# Designing a minibinder against a Phascolarctobacterium transcriptional regulator

The target is a DNA-binding transcriptional regulator from Phascolarctobacterium, possibly one domain of the full protein.

Target sequence: MLSVHERAQLVAAARLYYESNLTQAQIAQRLNVSRPSVSKMLARARELGIVHIEIRAGDEGKADLLQRLQSKYALAGGCVLTDEQDELTQAMHYLMAETTADKSLALGWGYALGEVVLKAADCSSYTQDGMVYPLIGTANFPNKGYHPDELVKIWASACGRSCYMLGCSAFPGSEEERAELESRSVYQQLLQQWQSLDAAVVSICGYPAVPDEATATRFGNALEQQKAVGSFLSYYYNQRGEFISGNNDYCMHIPLAQLRRCKKLIGIGLNAGKKALLGALATGLFTNLVVSEEQAKALLK

The starting design is an 81-residue minibinder: MEKKIFKKKFGDTEVELTLEDDRAIVTFDSDKGKLELEVDLNDRPSIEERAEEFGLTEDEQDDVADFLSSDSILEAIALLS

Folding the sequences together gives this model.
Amino acid sequence: MLSVHERAQLVAAARLYYESNLTQAQIAQRLNVSRPSVSKMLARARELGIVHIEIRAGDEGKADLLQRLQSKYALAGGCVLTDEQDELTQAMHYLMAETTADKSLALGWGYALGEVVLKAADCSSYTQDGMVYPLIGTANFPNKGYHPDELVKIWASACGRSCYMLGCSAFPGSEEERAELESRSVYQQLLQQWQSLDAAVVSICGYPAVPDEATATRFGNALEQQKAVGSFLSYYYNQRGEFISGNNDYCMHIPLAQLRRCKKLIGIGLNAGKKALLGALATGLFTNLVVSEEQAKALLK
Amino acid sequence: MEKKIFKKKFGDTEVELTLEDDRAIVTFDSDKGKLELEVDLNDRPSIEERAEEFGLTEDEQDDVADFLSSDSILEAIALLS
């Protein structure tokens, strides 16, 4: 028979493990007990009914959703995010696990990717080898946490990787300015690393952009005329997955040819509409997709 | 942050986004009427639901949600600066 104090300890361990997603080692350190004691506490919490675990037929249906997406769109992997816990935290854990063996990892920019990366800042359970590189230059984002170099720094710190920082503008104002940025040693070294990336992670963004003037300088009216539906790394594509060229587009991002050579390109689609996701898939570049359950269902209709 | 106003027409509906500080105010304006509300740009299902309630088609709901998404706005601000 448990004392009130003993039961409270089991509840505390269970909350840290199931609600806060801490490892048993982290719980042991926090509660000042041995790791085997945490394992026994979690087992006892289940035995006593303090924790009830139910595997629904829906869990197999959600694994089925991922397999159906993979079959329909020729994906090597991905993650269908559920409402069982925070979706951003699920995406972060998926990315950590999926890229563990990838020594040369690169990150894009964007809100969805940025929010996922920020979840990693609160996590210290991963230890990995290798480098994290940016896929695109910097811009004047209102939140510094969405800058590519900052995202790379946060992710690398969270998992014990080294990071590379580019430190140049993503949007040079002219061909001459772009050529000057390209001549820099920091860019030339990054260009060499981009040729041998193991994995890249990008946010998928919808179109139309806000406002239309944001793209007019680079593209004129080409995005409207060619029916853009989405973008990633500030590359725009139509519903057939065809990339749209701009006459004044000097963006400092990984060339598509090098991105196409990546063995693993993971798209974070959490804030993108169905047309943007379908267009991204039609590019044939993505090997892995991270989407919500609702988005997965929409893509399978 | 400095006040920013963005407009775009979707079918017969004009959608206006006003950004000031940490607030996002969206206006739907058409022959059917006008609806103004504060939105969370991170909550795409909520934005799509409000567009549906105003009478937008499923395709228009998707386009409006992309127009108002945090990713689209972040990129637009970066490009205009």
């Amino acid at each position: 028979m448990l004392s009130v104090h003993e039961r409270a300890q089991l509840v505390a361990a269970a909350r840290l493990y199931y609600e806060s997603n801490l490892t048993q080692a982290q719980i042991a350190q926090r509660l000042n007990v041995s790791r085997p004691s945490v394992s026994k506490m979690l087992a006892r919490a289940r035995e006593l009914g303090i924790v009830h675990i139910e595997i629904r037929a829906g869990d197999e249906g959600k694994a089925d959703l991922l397999q159906r997406l993979q079959s329909k769109y020729a994906l090597a992997g991905g993650c269908v995010l559920t409402d069982e816990q925070d979706e951003l935290t699920q995406a972060m854990h998926y990315l950590m696990a999926e890229t563990t063996a990838d020594k040369s990892l690169a990150l894009g920019w964007g809100y969805a990717l940025g929010e996922v990366v920020l979840k990693a800042a609160d996590c210290s359970s991963y230890t990995q080898d290798g480098m994290v590189y940016p896929l695109i230059g910097t811009a004047n984002f209102p939140n510094k946490g969405y800058h590519p170099d900052e995202l790379v720094k946060i992710w690398a710190s969270a998992c014990g990787r080294s990071c590379y920082m580019l430190g140049c503008s993503a949007f040079p104002g002219s061909e001459e300015e772009r050529a000057e940025l390209e001549s820099r040693s920091v860019y030339q070294q990054l260009l060499q690393q981009w040729q041998s990336l193991d994995a890249a992670v990008v946010s998928i963004c919808g179109y139309p952009a806000v406002p239309d003037e944001a793209t007019a300088t680079r593209f004129g009216n080409a995005l409207e005329q060619q029916k853009a539906v989405g973008s990633f790394l500030s590359y725009y594509y139509n519903q057939r997955g065809e990339f749209i060229s701009g006459n004044n587009d000097y963006c400092m991002h990984i060339p598509l040819a090098q991105l196409r050579r990546c063995k693993k390109l993971i798209g974070i689609g959490l804030n993108a509409g169905k047309k943007a996701l379908l267009g991204a898939l039609a590019t044939g570049l993505f090997t892995n997709l991270v989407v919500s359950e609702e988005q997965a269902k929409a893509l399978l209709k | 942050m400095e006040k920013k106003i963005f407009k775009k027409k979707f079918g017969d509906t004009e959608v206006e986004l006003t950004l000031e500080d940490d607030r996002a105010i969206v206006t739907f304006d058409s022959d059917k009427g006008k609806l103004e509300l504060e939105v969370d740009l991170n909550d795409r299902p909520s934005i799509e639901e409000r567009a549906e309630e105003f009478g937008l088609t499923e395709d228009e709901q998707d386009d409006v949600a992309d127009f108002l998404s945090s990713d689209s706005i972040l990129e637009a601000i970066a490009l205009l600066s």

The target site spans loops and nearby helices at Trp109–Ala112, Asn140–Tyr146, Cys205–Val210 and Asn271–Lys275. Residues numbered above 100 belong to the target, and the rest to the binder. All structures and binding outcomes here are computed predictions, with no affinity measurements behind them.

## Ile77Arg

Would Ile77Arg bind more weakly than the starting design, or more strongly? Probably neither; the prediction is roughly equal. Ile77, in helix 3, only grazes the target's Asn140 and Pro142. Arginine rests against Pro142, and binder Ser72 gains a hydrogen bond to the Val210 backbone, but neither brings a clear benefit. The starting design stays.

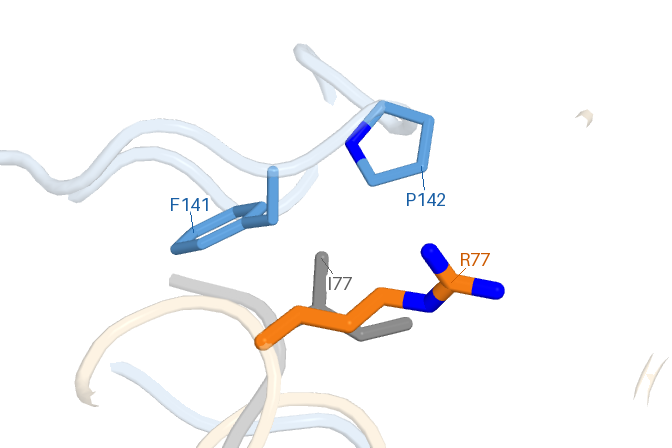
Ile77Arg near Phe141 and Pro142, with the old side chain gray, the new one orange and target residues blue. These views use one predicted model apiece and draw its polar contacts as dashes; the text follows the consensus of the predictions, so the two can differ.

## Arg44Met + Leu68Gly

Is Arg44Met + Leu68Gly going to bind worse? Yes, it is predicted to. Arg44, in helix 1, lightly brushes the target's Asn271–Gly273. Methionine instead lies against Tyr111 and forms a backbone hydrogen bond with it, while binder Asn42 loses its packing there. Position 68 has no lasting target contact either way, though glycine may destabilize helix 2. Both substitutions are dropped.

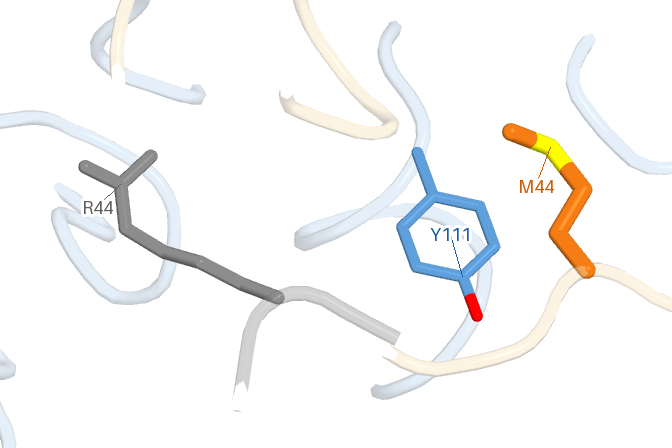
Arg44Met beside the target's Tyr111.

## Arg44Leu + Asp63Asn

Could Arg44Leu + Asp63Asn give a tighter hold? No, the predicted hold is looser, and the binder cannot be placed reliably. Asp63, in helix 2, forms a salt bridge with the target's Lys275, which neutral asparagine cannot reproduce. Leucine also removes the charge at 44, so either change could be responsible. Neither is kept.

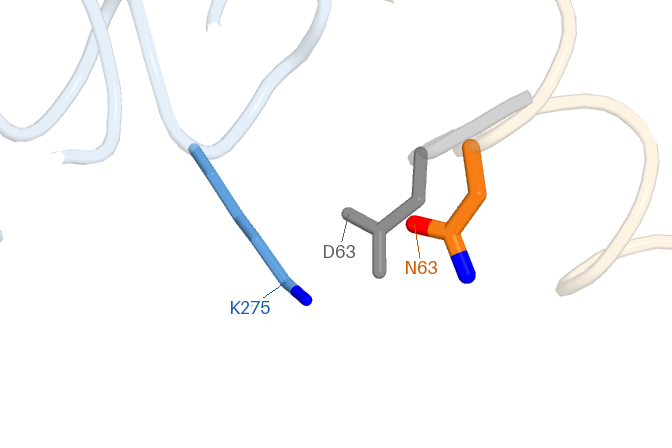
Asp63Asn with the target's Lys275.

## Ser72Asn + Leu79Phe

Which binds more tightly, Ser72Asn + Leu79Phe or the best design so far? The existing design, by prediction; the candidate's position on the target is uncertain. In helix 3, Ser72 hardly meets the target, whereas Leu79 nestles against Phe171, Ala214 and Arg218. A rigid ring may fit that spot poorly, but its effect cannot be separated from the asparagine's. The pair is discarded.

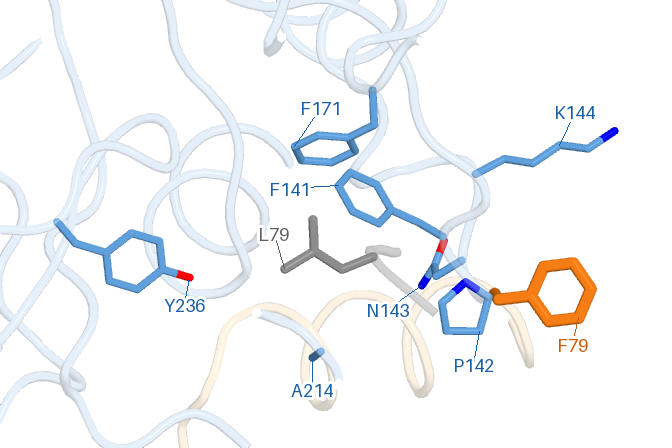
Leu79Phe among target residues including Phe141, Phe171 and Ala214.

## Arg44Tyr + Asp59Tyr

If we swap in Arg44Tyr + Asp59Tyr, does the binder hold on any differently? Yes, it is predicted to hold far less well, with no dependable binding arrangement. Tyrosine at 59, in helix 2, gives up aspartate's salt bridge to the target's Lys275, and another bulky ring replaces Arg44. Lost charge pairing or crowding could contribute. Neither substitution stays.

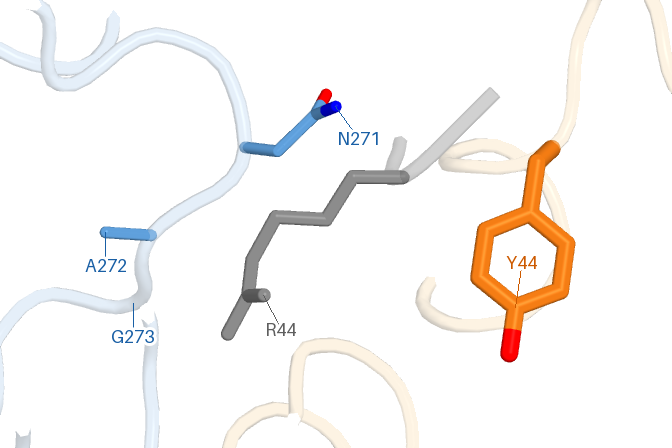
Arg44Tyr near the target's Asn271, Ala272 and Gly273.

## Asp71Met

Would Asp71Met bind more weakly or more strongly? Much more weakly, the prediction says, and no convincing complex emerges. Asp71, at the start of helix 3, hydrogen-bonds to the target's Asn271 and the backbone of Tyr111 and Ala112. Methionine cannot stand in for that compact carboxylate, so the change probably removes a polar anchor. Asp71 is retained.

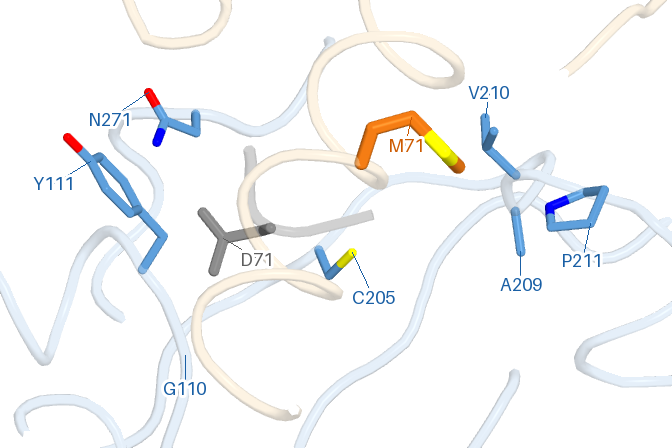
Asp71Met amid target residues including Gly110, Tyr111, Cys205 and Asn271.

## Arg44Lys

Is Arg44Lys going to bind worse? Yes, weaker binding is predicted, without a well-defined placement. Lysine preserves the positive charge, so charge alone seems insufficient. Arginine's reach and broad hydrogen-bonding head may matter, although its faint contact with the target's Asn271–Gly273 does not explain the loss. Arg44 stays.

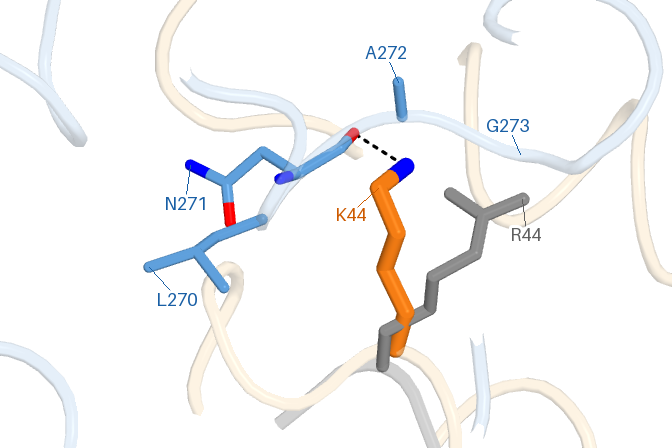
Arg44Lys alongside the target's Leu270 through Gly273.

## Asp63Glu + Ala76Ile

Could Asp63Glu + Ala76Ile tighten the hold? No, the computed hold is looser. Glutamate keeps the salt bridge to the target's Lys275. Position 76, in helix 3, moves from Pro211 to Pro208 and Val210 as isoleucine. Binder Lys8 and Phe10 slip from Pro208 to Ala209, and Lys8 loses its salt bridge to Asp212. The larger side chain may disturb the fit against this loop, though neither change is tested alone. Both are dropped.

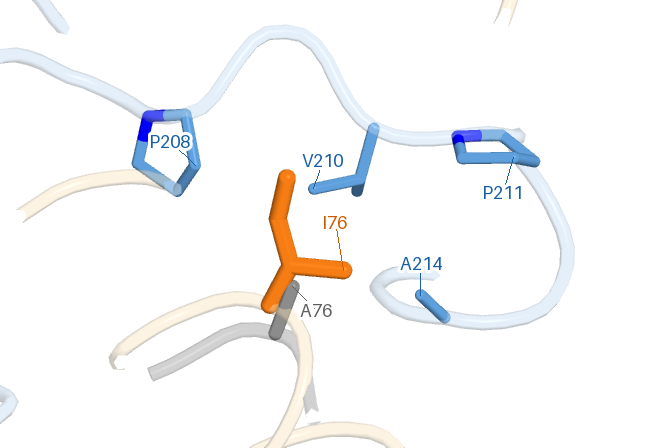
Ala76Ile beside the target's Pro208, Val210, Pro211 and Ala214.

## Asp62Glu + Phe67Tyr

Which binds more tightly, Asp62Glu + Phe67Tyr or the best design so far? The candidate, according to the prediction. Both positions lie in helix 2. Asp62 merely rests on the target's Gly273, whereas the longer glutamate hydrogen-bonds to the backbone of Lys274 and Lys275. Phe67 skims Pro208 and Ala209, whereas tyrosine packs along Pro208–Val210, with a hydrogen bond between its backbone and Pro208's.

The binder shifts: its Ser70 gains a hydrogen bond to the Val210 backbone, while its Lys8 loses the Asp212 salt bridge and its Asn42 the Tyr111 hydrogen bond. The new contacts apparently outweigh these losses, and the pair is carried forward with shared credit.

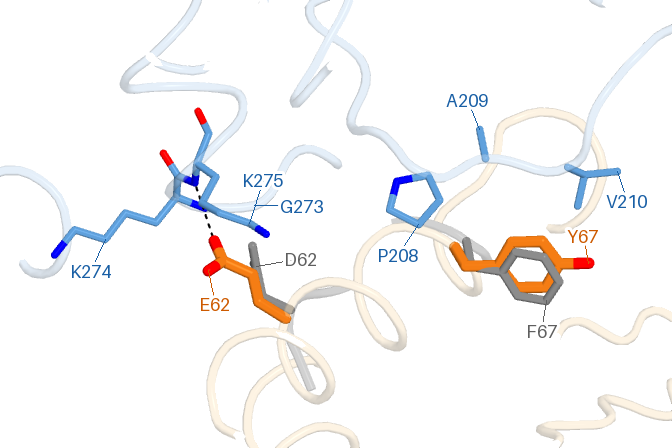
Asp62Glu + Phe67Tyr with the target's Pro208–Val210 and Gly273–Lys275.

## Phe6Thr

If we swap in Phe6Thr, does the hold change? Yes, predicted binding falls sharply, and the binder finds no reliable seat. Phe6, in strand 1, now lies against the target's Val210. Small, polar threonine probably cannot supply that hydrophobic contact, and may also support the binder's fold less well. Phe6 is retained.

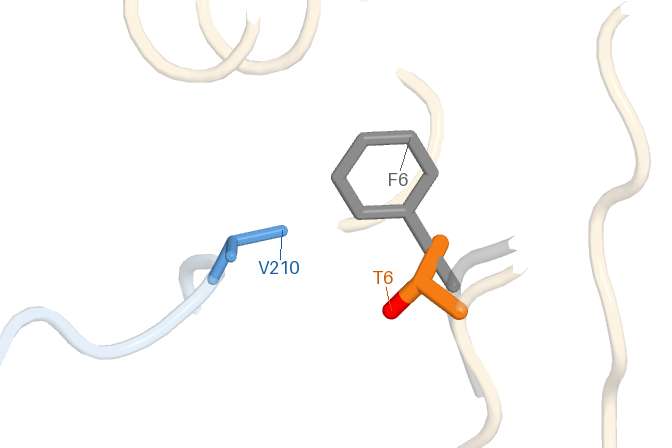
Phe6Thr next to the target's Val210.

## Glu75Met

Would Glu75Met bind more weakly or more strongly? More strongly, most likely. In the best design so far, Glu75 of helix 3 only leans on the target's Tyr111. Methionine is predicted to contact Gly110, Tyr111, Phe141 and Tyr146, adding a backbone hydrogen bond with Asn143. A flexible, nonpolar chain plausibly suits this aromatic patch better than a carboxylate, which is costly to bury. Met75 is carried forward.

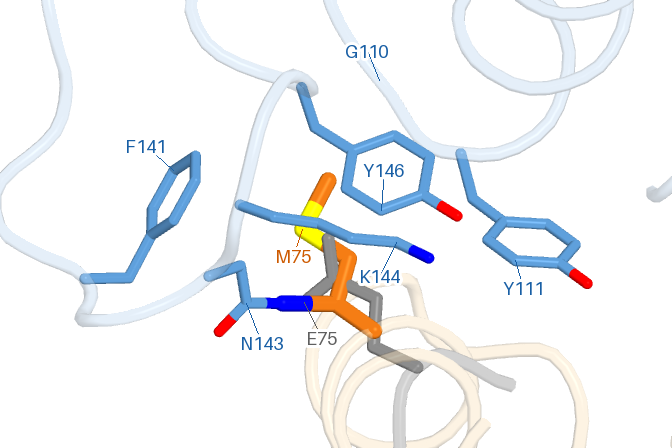
Glu75Met among target residues including Tyr111, Phe141, Asn143 and Tyr146.

## Phe10Tyr + Asp63Ile

Is Phe10Tyr + Asp63Ile going to bind worse? Yes, far worse by prediction, with no trustworthy docking position. Phe10, in strand 1, scarcely reaches the target's Pro208. Asp63 both touches Pro208 and pairs with Lys275, so isoleucine's lack of charge is a plausible cause, though the added hydroxyl at 10 could also matter. Neither is kept.

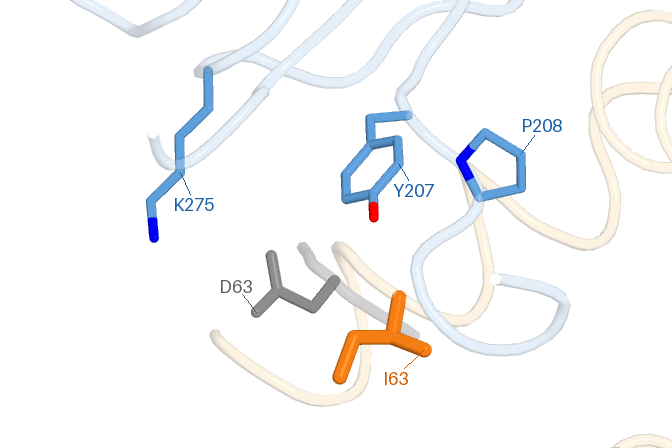
Asp63Ile near the target's Tyr207, Pro208 and Lys275.

## Ser72Phe + Ala76Thr

Could Ser72Phe + Ala76Thr give a tighter hold? Yes, a tighter hold is predicted. Ser72 only brushes the target's Val210, while phenylalanine settles against Phe141. Ala76 now has no consistent contact, and threonine just grazes Pro142. Binder Arg44 also gains a hydrogen bond to Asn271. Aromatic packing is an appealing explanation, but the substitutions are not separated, and both are carried forward.

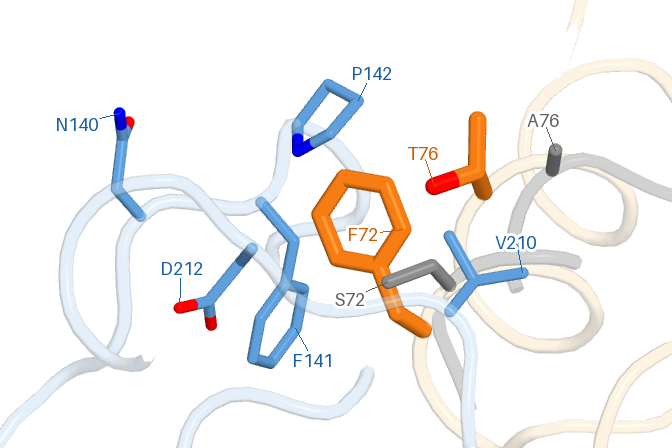
Ser72Phe + Ala76Thr with target residues including Phe141, Pro142 and Val210.

## Pro45Lys + Asp66Asn

Which binds more tightly, Pro45Lys + Asp66Asn or the best design so far? Neither; the predictions look equivalent. Pro45, in helix 1, has no regular target contact, and lysine only skirts Glu294. In helix 2, asparagine at 66 stays against the target's Gly206 but exchanges aspartate's hydrogen bond to the Gly273 backbone for one to the Tyr207 backbone, perhaps an even trade. The pair is not adopted.

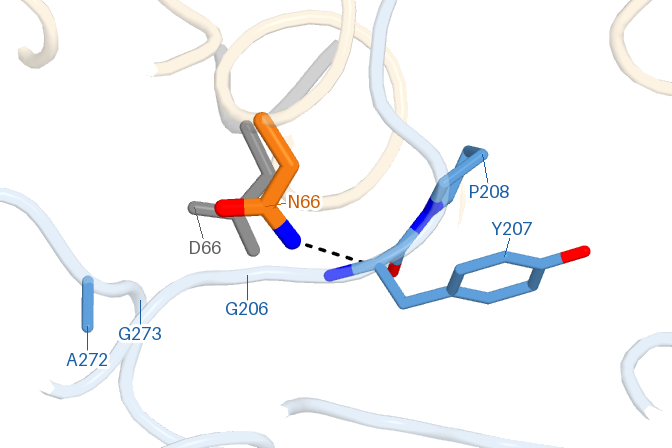
Asp66Asn near the target's Gly206, Tyr207 and Gly273.

## What this target wants from a binder

The best design overall carries Asp62Glu + Phe67Tyr + Ser72Phe + Glu75Met + Ala76Thr. It is predicted to bind far better than the start, with a confidently modelled interface.

Final sequence: MEKKIFKKKFGDTEVELTLEDDRAIVTFDSDKGKLELEVDLNDRPSIEERAEEFGLTEDEQEDVADYLSSDFILMTIALLS

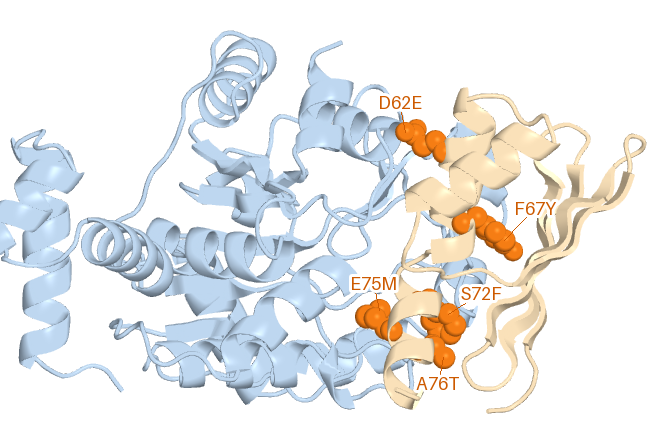
The final complex, with the target pale blue, the binder pale orange and side chains that differ from the start as orange spheres.

The predictions favor acidic side chains facing the target's Gly273–Lys275: Glu62 reaches the backbone and Asp63 pairs with Lys275, while position 66 appears to accept aspartate or asparagine. Asp71 ties the Tyr111 backbone to Asn271, which Arg44 also engages.

Elsewhere they favor nonpolar packing, with the binder's Phe6 and Tyr67 against the Pro208–Val210 loop, Phe72 against Phe141, and Met75 among the aromatic rings of Tyr111, Phe141 and Tyr146.

The clearest changes to avoid, by prediction, are a nonpolar replacement for Asp71, a small polar one for Phe6, and even lysine for Arg44. Removing the charge at 59 or 63 also looks risky, although that evidence comes only from paired substitutions.